A binder to this site on a bacterial DUF1841 family protein faced a mixed chemical problem: helices bearing hydrophobic side chains and histidines lay beside loops offering arginines and exposed backbone. Every structure and binding outcome here came from prediction, not measurement.

Target sequence: MHYDPFEVPDPKSWLALDEQERLDLTRDYHRRARIRVPNGAEELHALFHTVVETQIALGDATPAQRTAKRLMDEGLDRHEAIHAIGSVLAEHIHDLMTKPHPSGNRNPAYFAALENLTAESWRQSG

Starting nanobody: QVQLVESGGGLVQPGGSLRLSCAASGISFSVKTMGWYRQAPGKQRELVARSNFLGRTNYADSVKGRFTISRDNDKSTVYLQMNSLKPEDTAVYYCNIEWFNFKSDDYYDSWGQGTQVTVSS

The predicted pose of the binder on its target:
């Protein structure tokens, strides 16, 4: 099995893998196109692909699948859509890691950010 | 433009302590790995300690238990607390940051200018 962000992985096959297997597949994809990359950055990049693809494979359990479809309908290719979702996820994880928080679910803020993400906002960012 | 500013090096006696700091500017915040490398004369540059965006840390075996890396993600700053210093720790210490940019689909790294640490008996 190989991973290609331009193609939708079969959800059952993807979810049947363990977390390390998914990470290895996404790292294999990113390494095939590059001669040398910083290892720490490559690990994080592959991890974000893995998490986003898993959320998409879970269907309606998160907004990720419909967000990816909407972004593609708005003109992004699938790889760009994965990256746009990944950037929102990265901000969410940063907030979790830097803010003191009591026990509690912060996923609704992440889900709302996904619902507000557009191809236009992505193209105008950074 | 990414800039790394290191401070805290100097001359100390064996058994002493130093605290290095490295402030990054010009980087979008979030998915990065920051760390410290060192290079002694005639040797290759080697990893000392690194901390990634998720808080995972790695240390060279030679410094475990003596050095502690910490970071302030809000200030994009990484610190290296060096205790129980030995002459073998004498080197130029370099700050390093590696990151991935989701928009450009590309990888980056940057290095500080280096700060000299000298442990002299």
């Amino acid at each position: 099995m190989h991973y290609d962000p331009f193609e939708v992985p079969d959800p059952k096959s993807w979810l049947a893998l363990d977390e390390q297997e998914r990470l290895d597949l996404t790292r294999d994809y990113h390494r095939r196109a590059r001669i040398r990359v910083p290892n720490g950055a490559e690990e994080l990049h592959a991890l974000f692909h893995t998490v986003v693809e898993t959320q998409i494979a879970l269907g309606d359990a998160t907004p990720a699948q419909r967000t990816a479809k909407r972004l593609m309908d708005e003109g992004l290719d699938r790889h760009e859509a994965i990256h746009a979702i990944g950037s929102v996820l990265a901000e969410h994880i940063h907030d979790l890691m830097t803010k003191p928080h009591p026990s509690g679910n912060r996923n609704p803020a992440y889900f709302a950010a996904l619902e507000n993400l557009t191809a236009e906002s992505w193209r105008q960012s950074g | 433009q990414v800039q790394l500013v290191e401070s805290g090096g100097g001359l100390v006696q064996p058994g002493g302590s130093l605290r290095l700091s490295c402030a990054a500017s010009g980087i979008s915040f979030s998915v990065k790995t920051m760390g410290w490398y060192r290079q002694a004369p005639g040797k290759q540059r080697e990893l000392v300690a690194r901390s990634n965006f998720l808080g995972r840390t790695n240390y060279a075996d030679s410094v475990k238990g003596r050095f502690t890396i910490s970071r302030d993600n809000d200030k994009s700053t990484v610190y290296l607390q060096m205790n129980s210093l030995k002459p073998e720790d004498t080197a130029v210490y370099y700050c390093n940051i590696e990151w991935f940019n989701f928009k450009s689909d590309d990888y980056y790294d940057s290095w500080g200018q280096g700060t000299q640490v000298t442990v002299s008996s």

Residues were numbered sequentially along each chain, without an antibody scheme. In the starting model, binder Val31 in CDR1 and Phe53 and Leu54 in CDR2 covered target Leu44 and Phe48, while CDR3 reached from the target's Arg34–Gly40 loop to its C-terminus. Each design was made from and compared with the incumbent, the best design so far.

Design 1 combined Phe102 to Asn, Lys103 to Glu and Tyr108 to Ala in CDR3 and was predicted to bind far more weakly. No reliable pose emerged. Phe102 had rested on target Phe48, His83, Gly86 and Ser87, and Lys103 had hydrogen-bonded to the target backbone at Trp122, Arg123 and Ser125. Asparagine offers little nonpolar surface, and a glutamate side chain cannot donate to carbonyls, so either mutation could have been costly. Tyr108 had only grazed target Pro38.

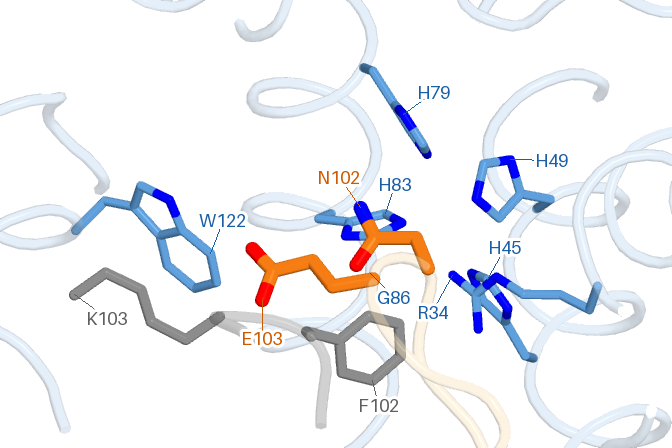
Phe102 to Asn and Lys103 to Glu on the earlier pose, with old side chains gray, new ones orange and target residues, including His83 and Trp122, blue. These views use one predicted model apiece and draw its polar contacts as dashes; some don't hold up in repeat predictions, and the text doesn't count them.

Design 2, Asp105 to Ser and Tyr107 to Leu, was predicted to bind much more weakly and could not be placed with confidence. Tyr107 had lain along target Arg34, Val37, Pro38, Ala41 and Glu42 and hydrogen-bonded to His45, a role that leucine, lacking ring and hydroxyl, probably could not fill. Asp105 had contacted target Arg34 and His83, so its replacement may have contributed.

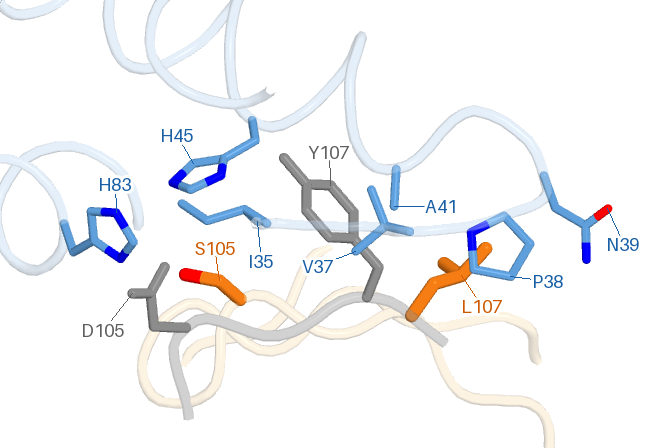
Tyr107 to Leu and Asp105 to Ser near target Pro38, His45 and His83.

With Trp99 to Phe, Phe100 to Leu and Asp105 to Asn, design 3 was predicted to bind far more weakly. Its pose was uncertain. Trp99 had scarcely reached target Ala41, whereas Phe100 had packed against target His45 and His83. Losing an aromatic partner for these histidines was a plausible cause, though not an isolated one.

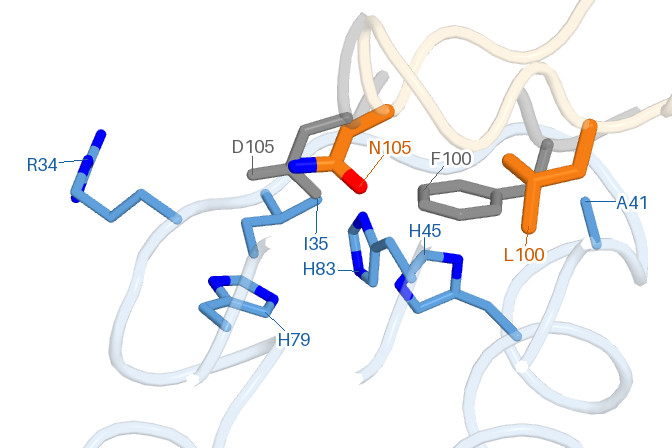
Asp105 to Asn and Phe100 to Leu near target Arg34, His45 and His83.

Phe53 to Leu, Phe100 to Tyr and Lys103 to Gly gave design 4, predicted to bind much more weakly and lacking a dependable pose. The mutations shrank a side chain that had covered target Leu44 and Phe48, added a hydroxyl near the target histidines and removed the amine suited to the target's C-terminal backbone. Their effects could not be separated.

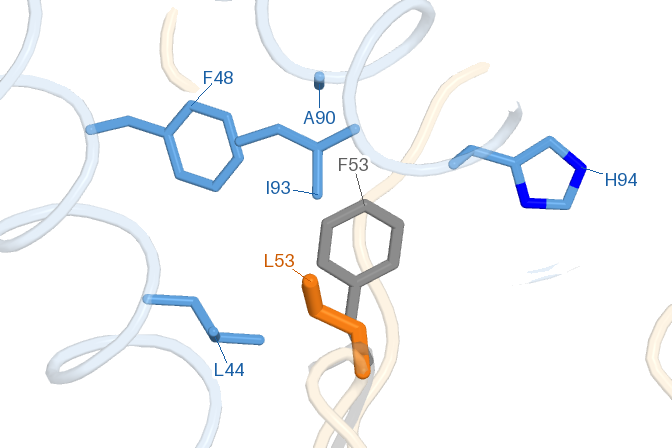
Phe53 to Leu on the earlier pose, beside target Leu44, Phe48 and Ile93.

Design 5 carried Phe53 to Ile, Phe102 to Met and Tyr108 to Arg and was predicted to bind far more weakly, leaving the starting nanobody as the incumbent. No convincing complex was obtained. Methionine is hydrophobic but flexible, and may have been a poor substitute for the flat ring against target Phe48, His83 and Gly86.

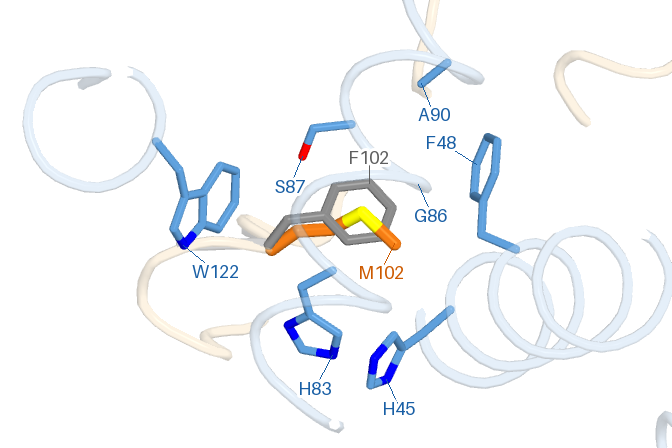
Phe102 to Met among target Phe48, His83, Gly86 and Ser87.

Design 6 carried Ser30 to Asp, Phe53 to Ile and Arg56 to Phe and was predicted to bind more tightly, becoming the incumbent. Neither Ser30 nor Arg56 had made a steady contact; now Asp30 met target His94 and Phe56 met target Leu47. Ile53 kept target Phe48 and exchanged Leu44 for Ile93. Binder Leu54 also reached target Leu47, and binder Thr33 and Arg50 engaged target Gly40. Broader hydrophobic coverage by CDR2 may have outweighed the losses, which included the salt bridge from binder Asp106 to target Arg34.

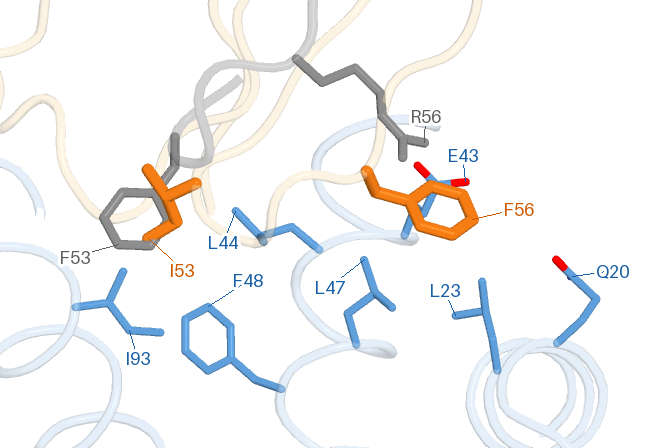
Phe53 to Ile and Arg56 to Phe near target Leu47, Phe48 and Ile93.

Glu98 to Asp and Lys103 to Leu left design 7 predicted to bind far more weakly, with no trustworthy pose. Glu98 had hydrogen-bonded to the backbone of target Gly40 and Ala41, which the shorter aspartate might not reach. Leucine could not reproduce the lysine's polar contacts near target Trp122, so CDR3 may have lost its hold at both ends of the site.

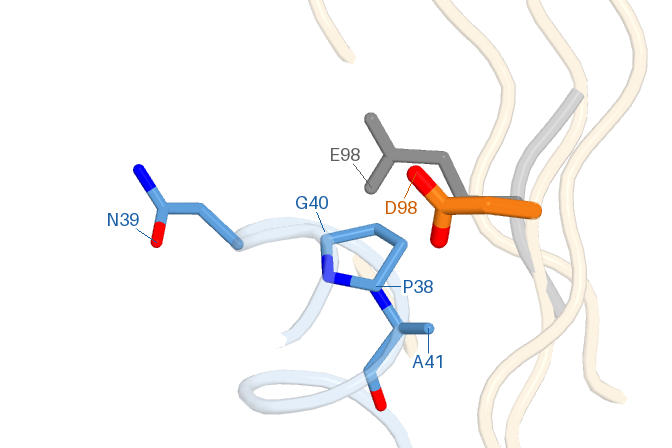
Glu98 to Asp on the earlier pose, beside target Gly40 and Ala41.

Design 8 introduced Thr33 to Pro, Leu54 to Asp and Glu98 to Thr; it was predicted to bind much more weakly. Its placement was unresolved. Both Thr33 and Glu98 had hydrogen-bonded to the backbone of target Gly40, and Leu54 had sat among target Leu44, Leu47, Phe48 and Ile93. Burying a carboxylate there would probably be costly, since it must shed water without gaining a polar partner.

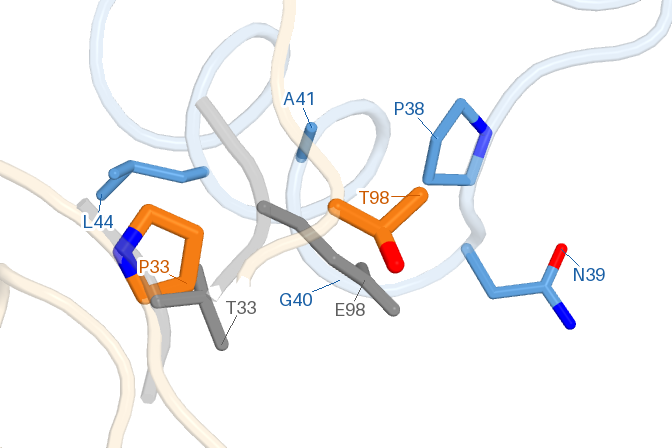
Glu98 to Thr and Thr33 to Pro on the earlier pose, near target Pro38 through Ala41.

In design 9, Phe100 to Tyr and Phe102 to Ile produced a nanobody predicted to bind far more weakly, without a credible pose. Together the original rings had covered target Leu44, His45, Phe48 and the helix around Gly86. An added hydroxyl at binder position 100, a branched aliphatic group at 102, or both apparently suited this surface poorly.

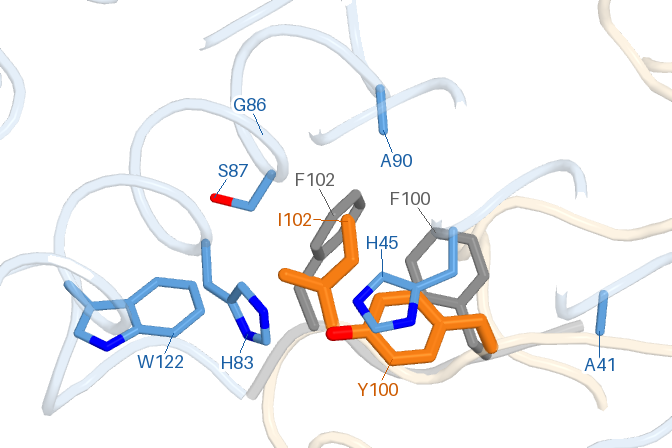
Phe102 to Ile and Phe100 to Tyr near target His45, His83 and Gly86.

Design 10, comprising Phe56 to Arg, Glu98 to Asp and Lys103 to Leu, was predicted to bind much more weakly and gave no reliable complex. It repeated design 7 while also removing the ring that touched target Leu47. Because the CDR3 mutations had already sufficed for a large loss, it revealed little about binder position 56.

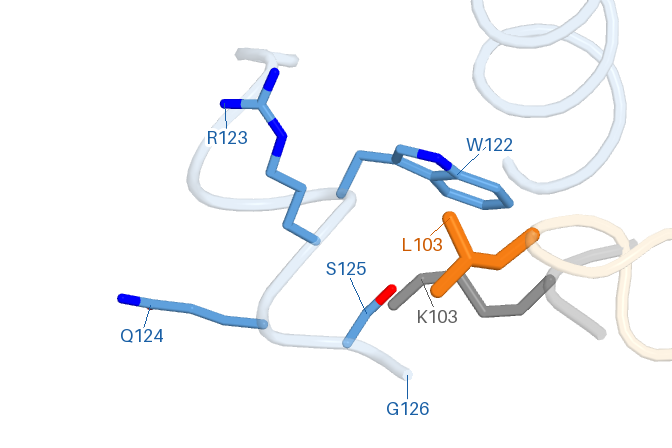
Lys103 to Leu beside target Trp122 through Gly126.

With Asp30 to Asn, Lys32 to Tyr and Arg50 to His, design 11 was predicted to bind more tightly and replaced the incumbent. The direct contacts did little to explain this. Asn30 still lay against target His94, Tyr32 only brushed target Leu44, as the lysine had, and His50 touched target Gly40 more lightly than the arginine. Elsewhere, binder Asn58 gained a hydrogen bond to target Glu43, and binder Ile53 moved from target Phe48 and Ile93 to Met97, suggesting that CDR2 had resettled.

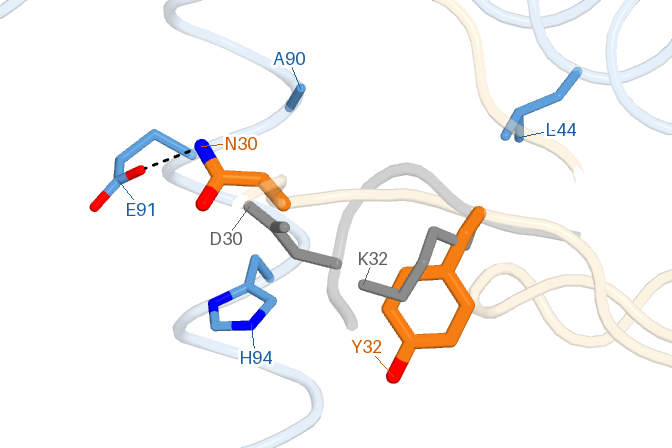
Asp30 to Asn and Lys32 to Tyr near target Leu44 and His94.

Asp105 to Ala, Tyr107 to Ser and Tyr108 to Asn made up design 12, which was predicted to bind far more weakly. Ser107 merely skimmed target Ala41 and Glu42, giving up the tyrosine's broad packing and its hydrogen bond to target His45. Ala105 lost target His83, and Asn108 made no lasting contact. The smaller side chains apparently left this flank uncovered.

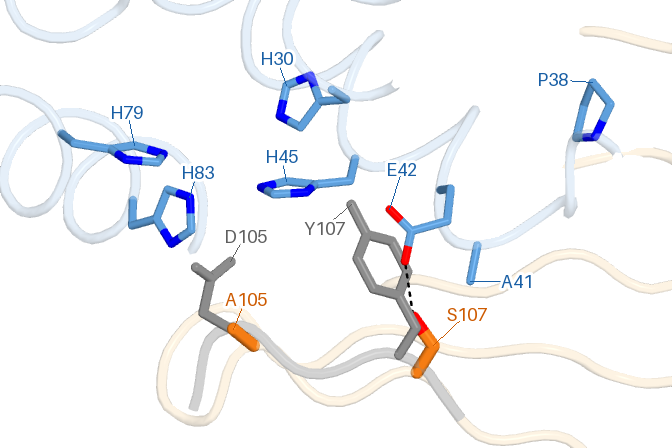
Tyr107 to Ser and Asp105 to Ala near target Glu42, His45 and His83.

Design 13 paired Asn30 to Ser with Phe102 to Trp and was predicted to bind more tightly, so both mutations were kept. Trp102 retained the phenylalanine's contacts, including the backbone hydrogen bond to target His83, and extended to target His45, Ala90 and Trp122. The larger indole probably filled the space between the helices better. The restored Ser30 also added target Ala90 to its contact with His94, so the gain could not be assigned to tryptophan alone.

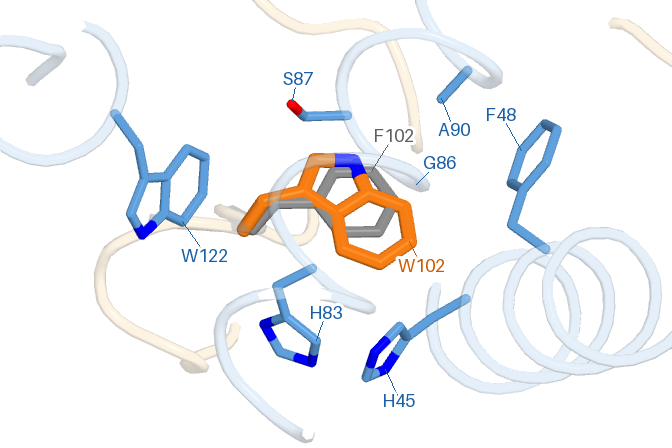
Phe102 to Trp among target His45, Phe48, His83, Ala90 and Trp122.

Design 14 applied the reversions Tyr32 to Lys, Ile53 to Phe and Trp102 to Phe and was predicted to bind much more weakly. In the incumbent, Tyr32 had come to hydrogen-bond with target His94, which Lys32 did not do, and Phe102 fell short of target His45, Ala90 and Trp122. Phe53 touched more of the hydrophobic patch than isoleucine had, yet this extra packing did not rescue the design.

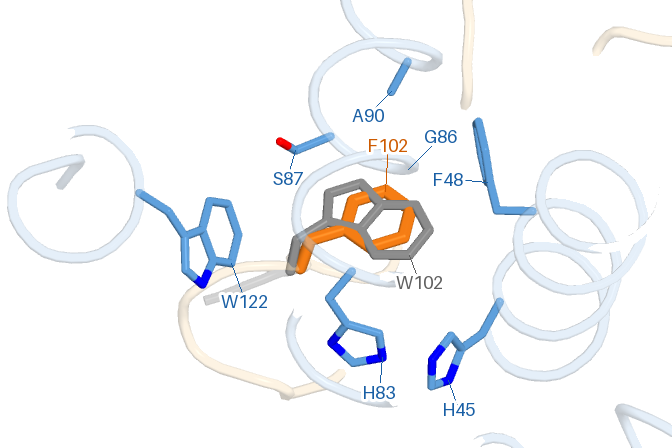
Trp102 to Phe among target His45, Gly86, Ala90 and Trp122.

After Asn52 to Asp and Phe100 to Leu, design 15 was predicted to bind far more weakly and had no well-defined pose. Asn52 had rested against target Leu44, an unpromising neighbor for a charge. As in design 3, leucine removed the ring beside target His45 and His83, although neither design tested that mutation alone.

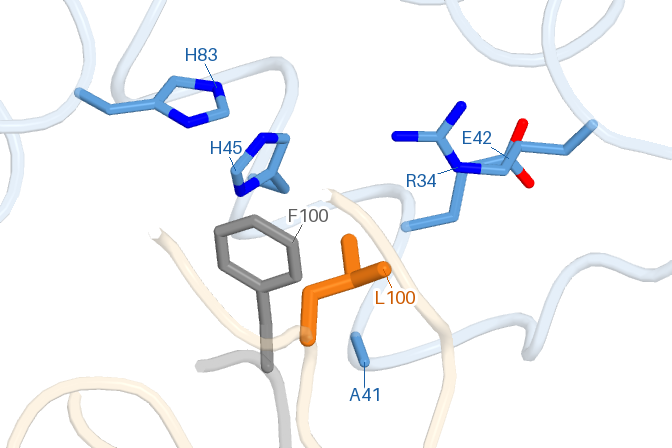
Phe100 to Leu near target His45 and His83.

Design 16, with Val31 to Trp, Asp105 to Ser and Tyr107 to Glu, was predicted to bind much more weakly. Trp31 reached target Ala90, Ile93 and His94, but binder Ser30 lost its packing on that helix, perhaps crowded out. Glu107 hydrogen-bonded to the backbone of target Glu42 instead of to His45, Ser105 made only glancing contacts, and binder Trp102 lost target His45. A new salt bridge from binder Asp109 to target Arg36 did not compensate.

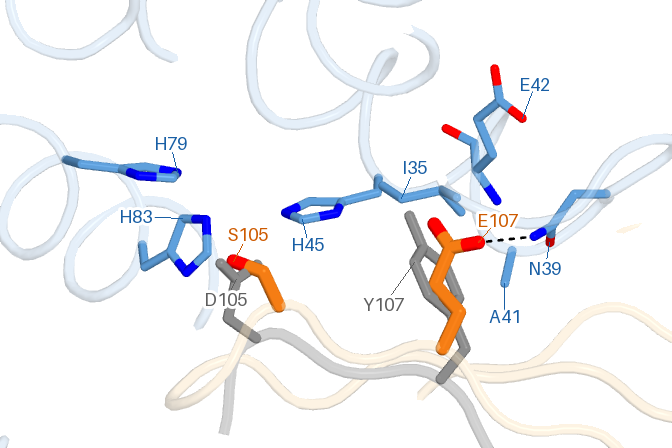
Tyr107 to Glu and Asp105 to Ser near target Glu42, His45 and His83.

Leu54 to Ser, Lys103 to Arg and Tyr108 to Ile yielded design 17, predicted to bind far more weakly and not confidently placed. Serine removed nonpolar bulk from beside target Leu44 and Met97. Arginine preserved the charge, but its broad guanidinium might not fit the target backbone around Arg123. Tyr108 had bonded to target Asn39 through its own backbone, which isoleucine could in principle still do.

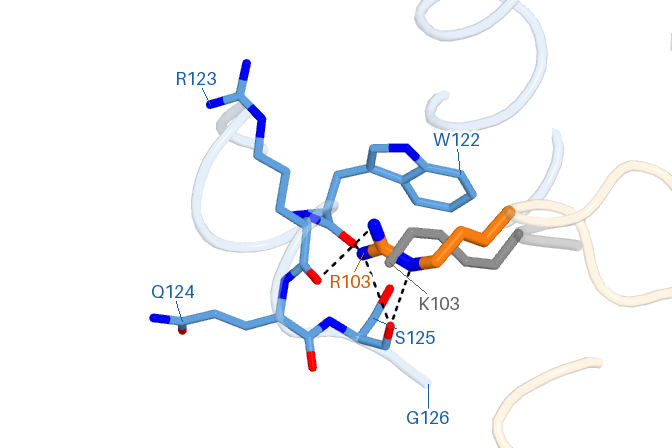
Lys103 to Arg beside target Trp122, Arg123 and Ser125.

Design 13 was the best overall and was predicted to bind far more tightly than the starting nanobody. Its net mutations were Lys32 to Tyr, Arg50 to His, Phe53 to Ile, Arg56 to Phe and Phe102 to Trp.

Final sequence: QVQLVESGGGLVQPGGSLRLSCAASGISFSVYTMGWYRQAPGKQRELVAHSNILGFTNYADSVKGRFTISRDNDKSTVYLQMNSLKPEDTAVYYCNIEWFNWKSDDYYDSWGQGTQVTVSS

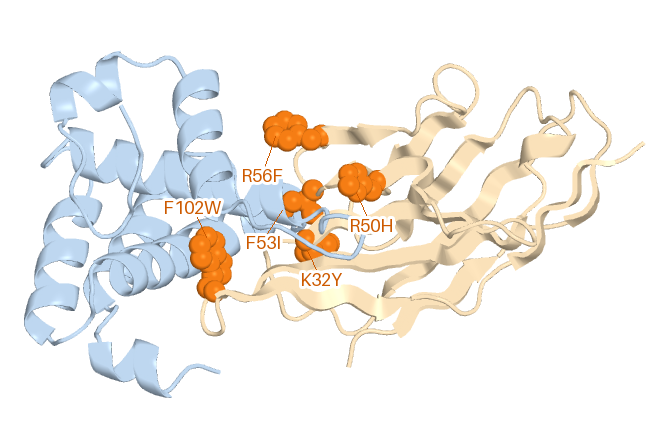
The final complex, with the target pale blue, the binder pale orange and side chains that differ from the start as orange spheres.

The predictions favored an aromatic CDR3: Trp102 between target Phe48 and the helix bearing Gly86, Phe100 against target His45 and His83, and Tyr107 hydrogen-bonded to target His45. Binder Glu98 and Lys103 supplied long polar side chains to the target backbone at Gly40 and the C-terminus, respectively. In CDR2, the models favored hydrophobic Leu54 and Phe56 over target Leu44, Leu47 and Met97; in CDR1, compact Ser30 and Val31, with Tyr32 bonded to target His94. Mutations were always combined, so these preferences remained inferences. On that basis, the changes to avoid were shrinking the CDR3 rings, adding a hydroxyl to binder Phe100, replacing binder Glu98 or Lys103, and placing carboxylates against the target's hydrophobic patch.